# Substitutions in a minibinder against cyclopentanol dehydrogenase

The starting design was a 68-residue minibinder that lay against bacterial cyclopentanol dehydrogenase with its first strand and its helix. All structures and effects reported here were computed, not measured.

Target sequence: MIVQTGSMWAIQAIGATPSAAYSAANAGVHAMVRNLAIELAPYNIRINAVAPAVVETPVYNTFLSDDQVKEVLPTFNAFHPLGRNGQPRDVAEAILFLASEQASWITGTILPVDGGVTAGRQ

Starting binder sequence: GHHPPKEIRVYVPNDSENLNIILKYFKKDGHSIAEIMAYVEAILERLGPDASYERREDEDTVEVTIRR

Backbone model:
């Protein structure tokens, strides 16, 4: 089984990305995952993707100072209906589920792992 | 958007005897590698010391294969 993520950076989600532009970028990822799932199914290979929202990873340190990260990341907690940013483990558990035998009937989907963000967006 | 969507694809080859996960991420720069590696580290911690990974990086993609 193959899991693919359509990543969304918190800076893009907060600052400048209109809902329509975000949806268009993700549409390309969805089509590719679905096409690959159909093509790989005869070989018993599953492919899915995960779509995280704000997850506290070192990616933010690549364009923000350590002090800026400490100041900015907590401001994103309220972006998520569940009231907190994600941790790498939150995404890892979803990936492991999709890779497991318990997901053997799941292929061709994008799984939001996002604390509820996309449930409240169009 | 500003940049192409960052994708982490998880491929599970048909191998009933071993866990085999392929994560694939399309990128334009090195910023996205830090994100995928944070997830890989968390997966390896969950799987335990018998799990291993290898990473391949091209101009367009990062690919991490995790095996146990």
């Amino acid at each position: 089984m193959i899991v693919q993520t359509g990543s969304m950076w918190a800076i893009q989600a907060i600052g400048a990305t209109p809902s329509a532009a975000y949806s268009a970028a993700n549409a390309g990822v969805h089509a590719m995952v679905r096409n690959l799932a159909i093509e790989l199914a005869p070989y018993n290979i599953r492919i899915n993707a995960v779509a995280p929202a704000v997850v506290e990873t070192p990616v933010y340190n690549t364009f923000l100072s350590d002090d800026q990260v400490k100041e900015v990341l907590p401001t994103f907690n309220a972006f998520h209906p569940l009231g907190r940013n994600g941790q790498p483990r939150d995404v890892a558990e979803a990936i492991l589920f999709l890779a497991s035998e318990q997901a053997s009937w799941i292929t061709g989907t994008i799984l939001p792992v996002d604390g509820g963000v996309t449930a409240g967006r169009q | 958007g500003h940049h192409p969507p960052k994708e982490i694809r998880v491929y599970v080859p048909n191998d009933s005897e071993n866990l085999n996960i392929i994560l694939k991420y399309f990128k334009k720069d090195g910023h996205s590698i830090a994100e995928i590696m944070a997830y890989v580290e968390a997966i390896l911690e969950r799987l335990g010391p018998d799990a291993s990974y290898e990473r391949r990086e091209d101009e367009d993609t990062v690919e991490v294969t995790i095996r146990r």

The binder's first strand and the preceding loop made backbone hydrogen bonds along target residues Met1 to Ser7. On the binder's helix, Tyr39 packed among target Pro52, Val55, Thr57, Pro88 and Val91, Ile43 covered target Ala92, Ile95 and Leu96, and Arg46 formed a salt bridge with target Glu93. Each mutant carried two substitutions in the binder and was compared with the parent, the best design up to that point.

Mutant 1. Val12 to Ile with Ser32 to Tyr was predicted to hinder binding. Ile12 kept valine's contacts with target Met1 and Ala99, and Tyr32 only grazed target Ser7. The added bulk apparently gained little, while binder Tyr11 lost its packing on target Leu40 and Ile47.

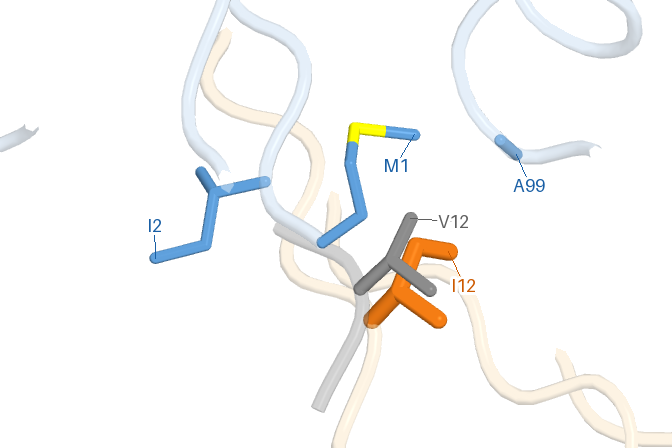
Val12 to Ile beside target Met1, Ile2 and Ala99, with the old side chain gray, the new one orange and target residues blue. These views use one predicted model apiece and draw its polar contacts as dashes; a bond that most other predictions lack is treated as absent in the text.

Mutant 2. Lys6 to Leu with Glu35 to Arg gave a modelled interface likely worse than the parent's. Leu6 packed on target Thr5 but gave up the backbone hydrogen bond to target Ser7, a possible cost. Position 35 only brushed the target with either charge.

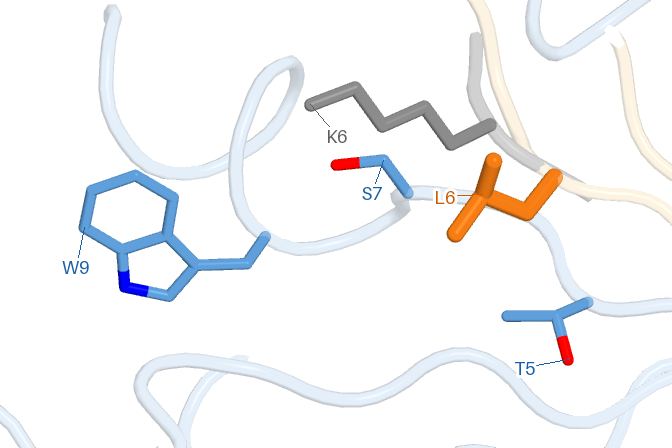
Lys6 to Leu near target Thr5, Ser7 and Trp9.

Mutant 3. With Lys6 to Leu and Leu47 to Pro, the binder's predicted hold loosened greatly. The pose shifted, and the two positions lost their contacts with target Ser7 and Leu96, respectively. Proline lacks a backbone NH and may have disturbed the helix.

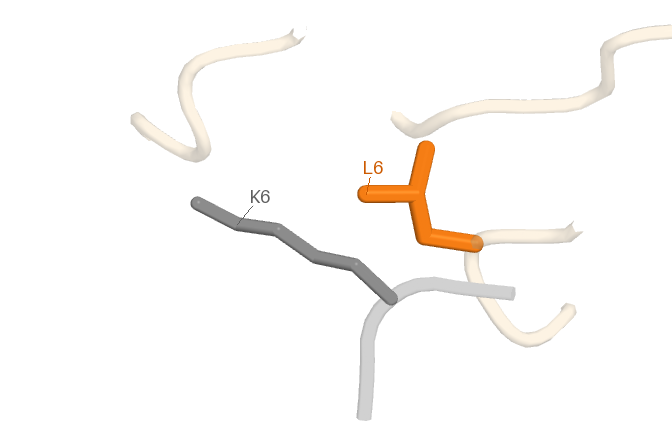
Lys6 to Leu, with the parent laid onto the new pose and no target residue near enough to draw.

Mutant 4. Glu35 to His with Ile43 to Asp hindered predicted binding. In a shifted pose, His35 gained packing on target Thr57 and Val59, but Asp43 no longer reached target Ile95. A carboxylate against nonpolar target Ala92 and Leu96 was probably a poor replacement for isoleucine.

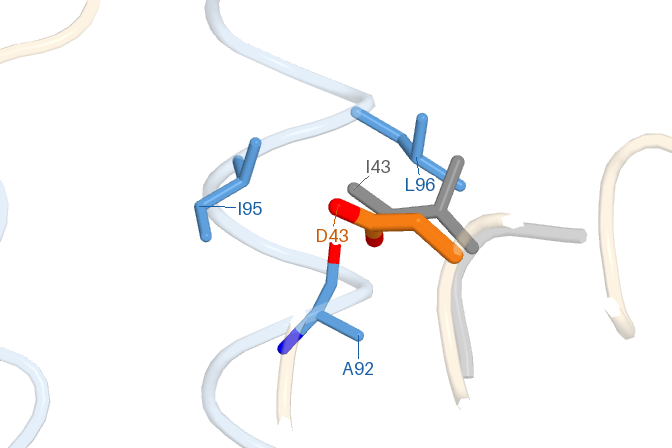
Ile43 to Asp beside target Ala92, Ile95 and Leu96.

Mutant 5. Asn14 to Arg with Ala38 to Ser gave a computed interface likely better than the parent's. Arg14 added a backbone hydrogen bond to target Asn44, perhaps anchoring the loop, while Ser38 packed on target Thr57 and Pro88 as alanine had. Neither substitution was tested alone. This mutant became the parent, and its first strand was modelled pairing with the target strand that runs through Arg46, Asn48 and Val50.

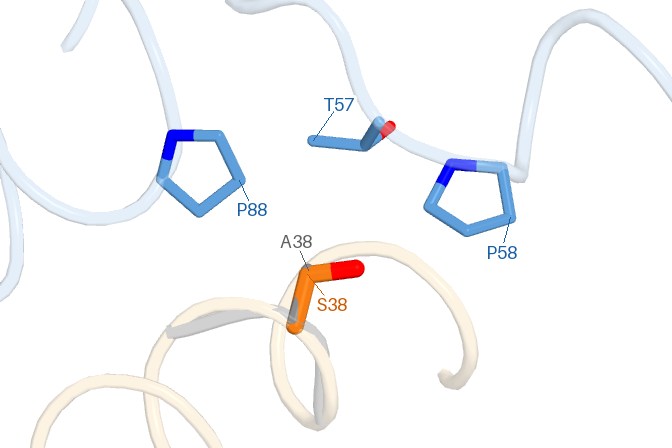
Ala38 to Ser beside target Thr57, Pro58 and Pro88.

Mutant 6. With Glu7 to Ile and Ile8 to Trp, the modelled hold loosened sharply. Ile7 gained packing on target Val29 and Ile110, but Trp8 left target Val50 for Val3 and lost its backbone hydrogen bond. The pose moved and binder Arg14 lost its bond to target Asn44, suggesting disrupted strand pairing.

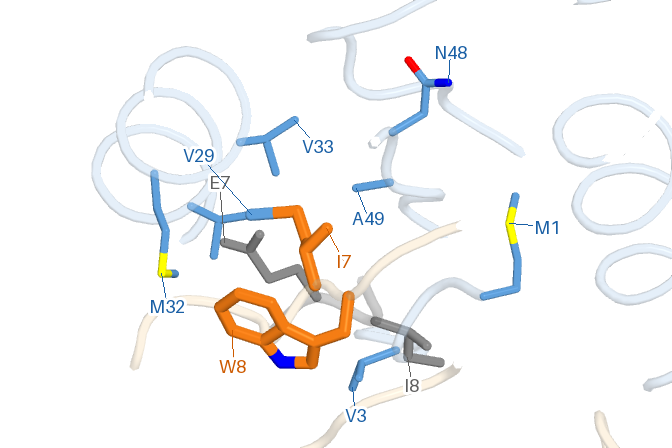
Glu7 to Ile and Ile8 to Trp near target Val3, Val29 and Asn48, with the parent laid onto the new pose.

Mutant 7. Ile8 to Tyr with Leu23 to Val was predicted to hinder binding severely. Tyr8 kept the backbone bond to target Val50 and also reached Pro52, but the shorter Val23 lost target Ile95. Either that lost hydrophobic contact or the bulky ring could have accounted for the accompanying shift in pose.

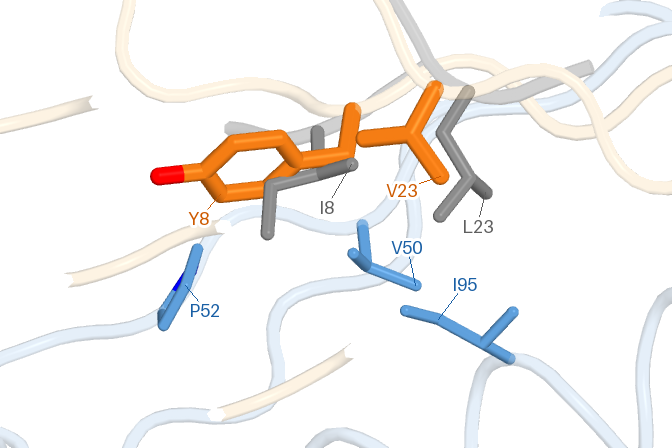
Ile8 to Tyr and Leu23 to Val with target Val50, Pro52 and Ile95.

Mutant 8. Tyr39 to Trp with Arg46 to Glu gave a predicted interface likely far worse than the parent's. Trp39 gained target Pro52 but lost Val55 and Thr57, so the larger ring may have fitted poorly. Binder position 46 lay between opposite target charges: arginine had paired with Glu93 while close to Arg89, and glutamate paired with Arg89 while close to Glu93.

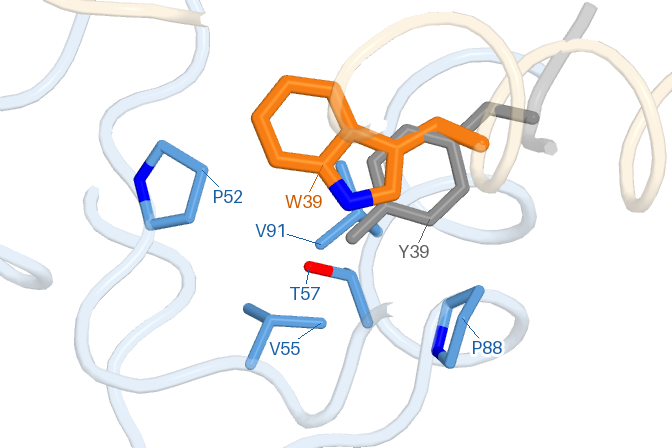
Tyr39 to Trp among target Pro52, Val55, Thr57, Pro88 and Val91.

Mutant 9. With Ile8 to Val and Tyr11 to Phe, the computed hold loosened. Val8 lost the backbone bond to target Val50 and scarcely touched it, which may have weakened the strand pairing. Phe11 stayed on target Leu40 but exchanged Ile47 for Ile2 and Ile45.

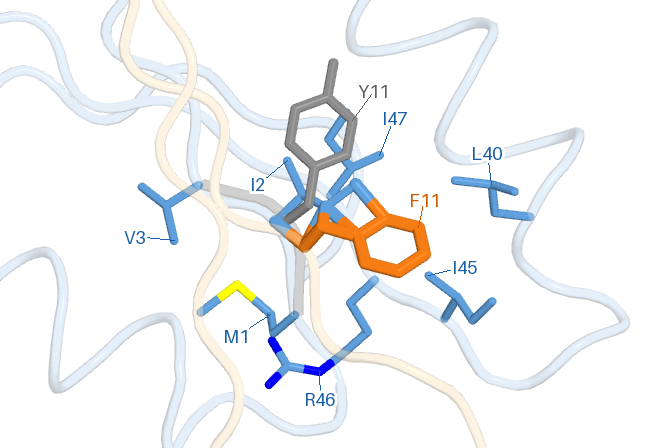
Tyr11 to Phe near target Ile2, Leu40, Ile45 and Ile47.

Mutant 10. Tyr11 to Ile with Leu19 to Ile strongly hindered predicted binding. Position 11 left target Leu40 and Ile47 for Met1 and Ile2, and position 19 lost its faint touch on target Ala99. Binder Arg14 also lost its backbone bond to target Asn44, so the strand may have been less securely seated.

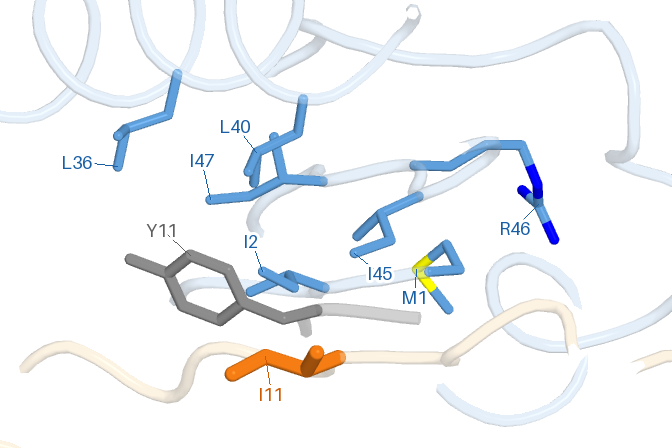
Tyr11 to Ile near target Met1, Ile2, Leu40 and Ile47.

Mutant 11. Tyr39 to Trp with Ile43 to Lys gave a modelled interface likely far worse than the parent's. The mutant could not be placed reliably, so its contacts were unknown. A larger ring beside target Pro88 and a charge against target Ile95 and Leu96 were both plausible causes.

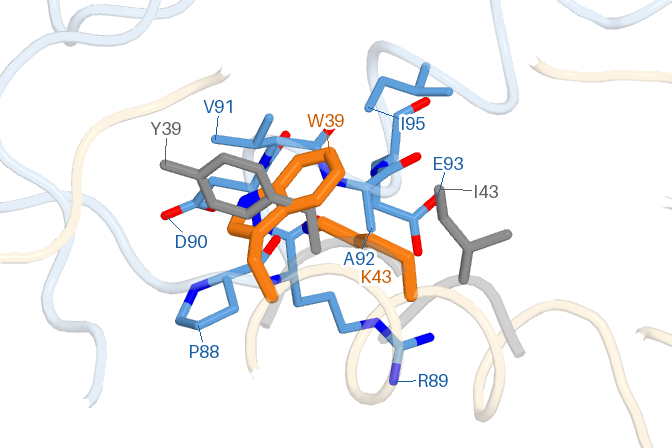
Tyr39 to Trp and Ile43 to Lys, laid onto the parent's pose near target Pro88, Val91, Ala92 and Ile95.

Mutant 12. With Val12 to Thr and Ala42 to Gly, the predicted hold loosened. The more polar Thr12 packed on target Met1, giving up valine's backbone bond to target Arg46 and its packing on Ala99. Gly42 lost target Pro88. Both substitutions removed small nonpolar contacts, and glycine may also have destabilised the helix.

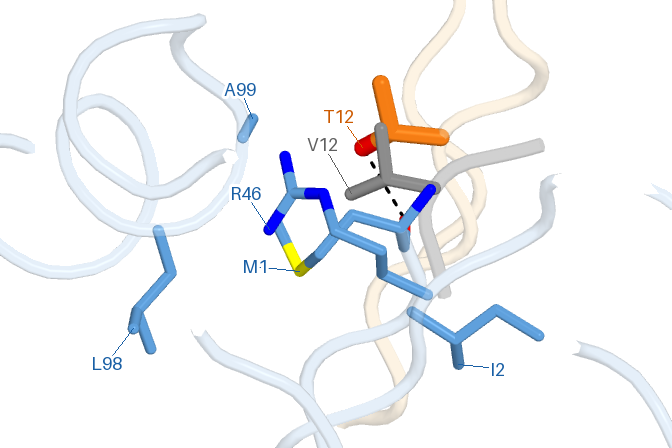
Val12 to Thr near target Met1, Arg46 and Ala99.

Mutant 13. Arg46 to Asp with Leu47 to Lys was predicted to hinder binding. Asp46 formed a salt bridge with target Arg89 while sitting near Glu93, and Lys47 kept only marginal contact with target Leu96. The pose shifted and binder Ala42 left target Pro88, so lost packing may have outweighed any new charge pairing.

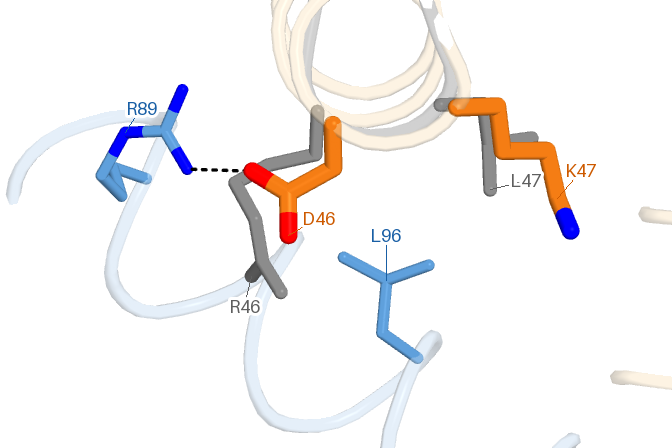
Arg46 to Asp and Leu47 to Lys by target Arg89 and Leu96, with the parent laid onto the new pose.

Mutant 14. Lys24 to Glu with Arg46 to Glu gave a computed interface likely better than the parent's. Glu46 switched the salt bridge from target Glu93 to Arg89 and still packed on Leu96. The pose shifted, and binder Arg9 gained packing on target Val33. Position 24 had no lasting contact before or after, though an indirect effect remained possible. The result suggested that Trp39 had been the main liability in mutant 8. Both substitutions were carried into the new parent.

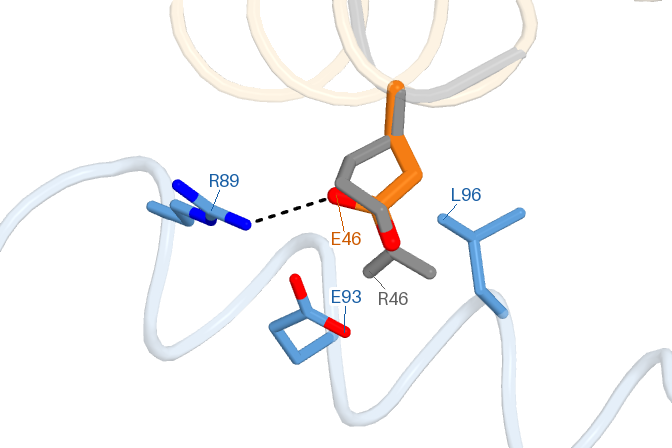
Arg46 to Glu by target Arg89, Glu93 and Leu96, with the parent laid onto the new pose.

Mutant 15. With Tyr11 to Ile and Ala34 to Ile, the modelled hold was essentially unchanged. In a shifted pose, Ile11 lost target Leu40 but kept Ile47, unlike in mutant 10. Ile34 added target Pro58 to its contact with Val59, possibly offsetting the loss.

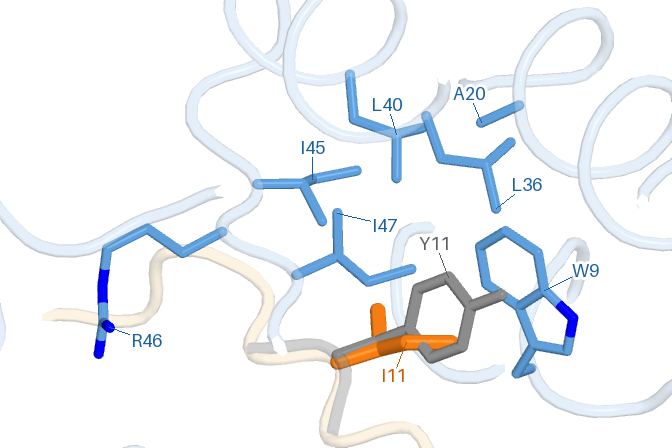
Tyr11 to Ile near target Leu36, Leu40 and Ile47.

Mutant 16. Arg14 to Phe with Arg67 to Lys was predicted to be about neutral for binding. Phe14 lost arginine's salt bridge with target Glu101 but kept the packing and backbone bond at target Asn44, suggesting that the charge was dispensable. Position 67 stayed off the interface.

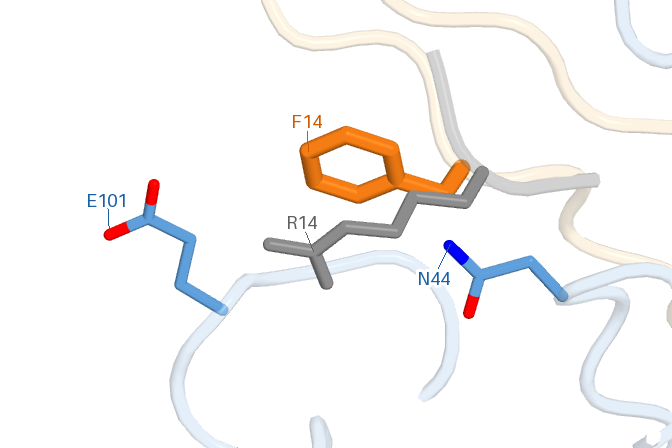
Arg14 to Phe beside target Asn44 and Glu101.

Mutant 17. Arg9 to Val with Val10 to Tyr gave a predicted interface likely far worse than the parent's. Val9 packed on target Met32, Val33 and Ile47 but could not make arginine's hydrogen bond to the target Ala31 backbone. Tyr10 added a hydrogen bond to target Asn48 and exchanged Ile95 for Leu98. The pose moved, perhaps because the ring did not fit where valine had.

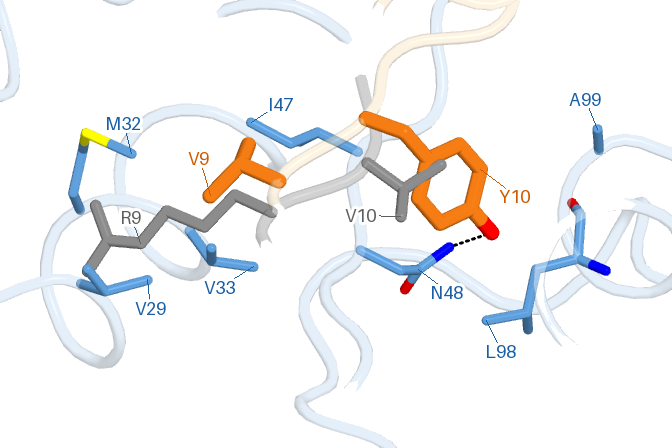
Arg9 to Val and Val10 to Tyr among target Met32, Val33, Ile47, Asn48 and Leu98.

Mutant 18. With Phe26 to Val and Glu63 to Arg, the computed hold stayed about the same. Both positions were peripheral: Val26 lost a glancing contact with target Ser23, and position 63 went from skimming target Trp9 to skimming Ile14 and Gly15. Binder Arg9 lost its bond to target Ala31 as the pose shifted, so that loss alone probably did not explain mutant 17.

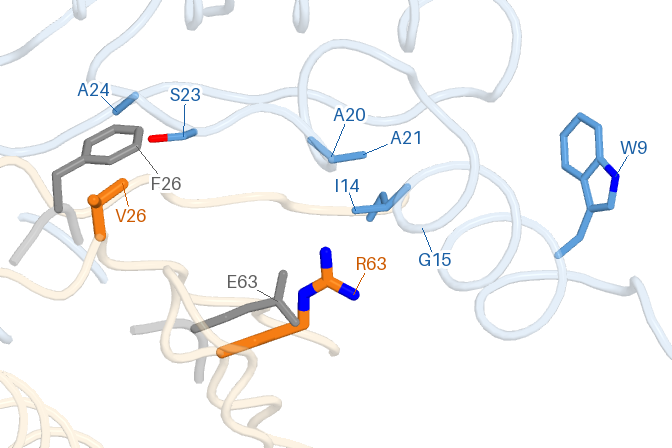
Phe26 to Val and Glu63 to Arg near target Trp9, Ile14, Gly15 and Ser23.

Mutant 14 was the best design overall, carrying Asn14 to Arg, Lys24 to Glu, Ala38 to Ser and Arg46 to Glu. Its interface was modelled with confidence and predicted to be far better than that of the starting design.

Final binder sequence: GHHPPKEIRVYVPRDSENLNIILEYFKKDGHSIAEIMSYVEAILEELGPDASYERREDEDTVEVTIRR

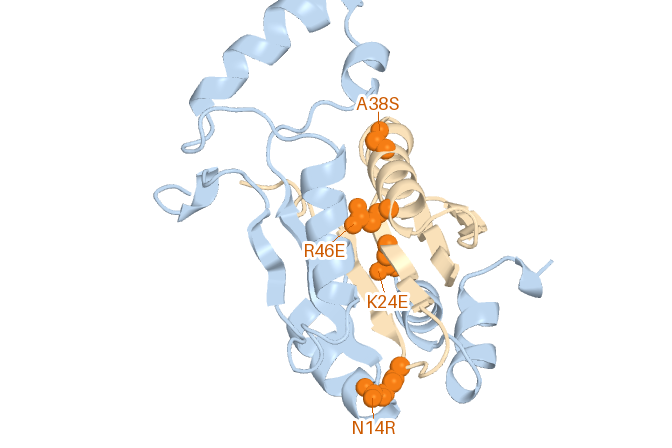
The final complex, with the target pale blue, the binder pale orange and side chains that differ from the start as orange spheres.

## What the predictions favored

Because substitutions came in pairs, preferences at single positions were inferences. The predictions favored a binder strand whose positions 8, 10, 12 and 14 made backbone hydrogen bonds to target Val50, Asn48, Arg46 and Asn44. Branched nonpolar side chains suited it: Ile8 on target Val50, Val10 on target Ile95 and Val12 on target Ala99, with binder Leu23 also covering Ile95. Position 11 did best with a side chain that reached target Ile47, and position 14 accepted arginine or phenylalanine.

On the binder's helix, the predictions favored Tyr39 against target Val55, Thr57, Pro88 and Val91, small Ser38 and Ala42 against target Pro88, and hydrophobic Ile43 and Leu47 over target Leu96. Glu46 facing target Arg89 was favored when accompanied by Glu24. The changes to avoid, going by the mutants that carried them, were aromatic rings at binder positions 8 and 10, tryptophan at 39, charges at 43 and 47, and glycine at 42 or proline at 47.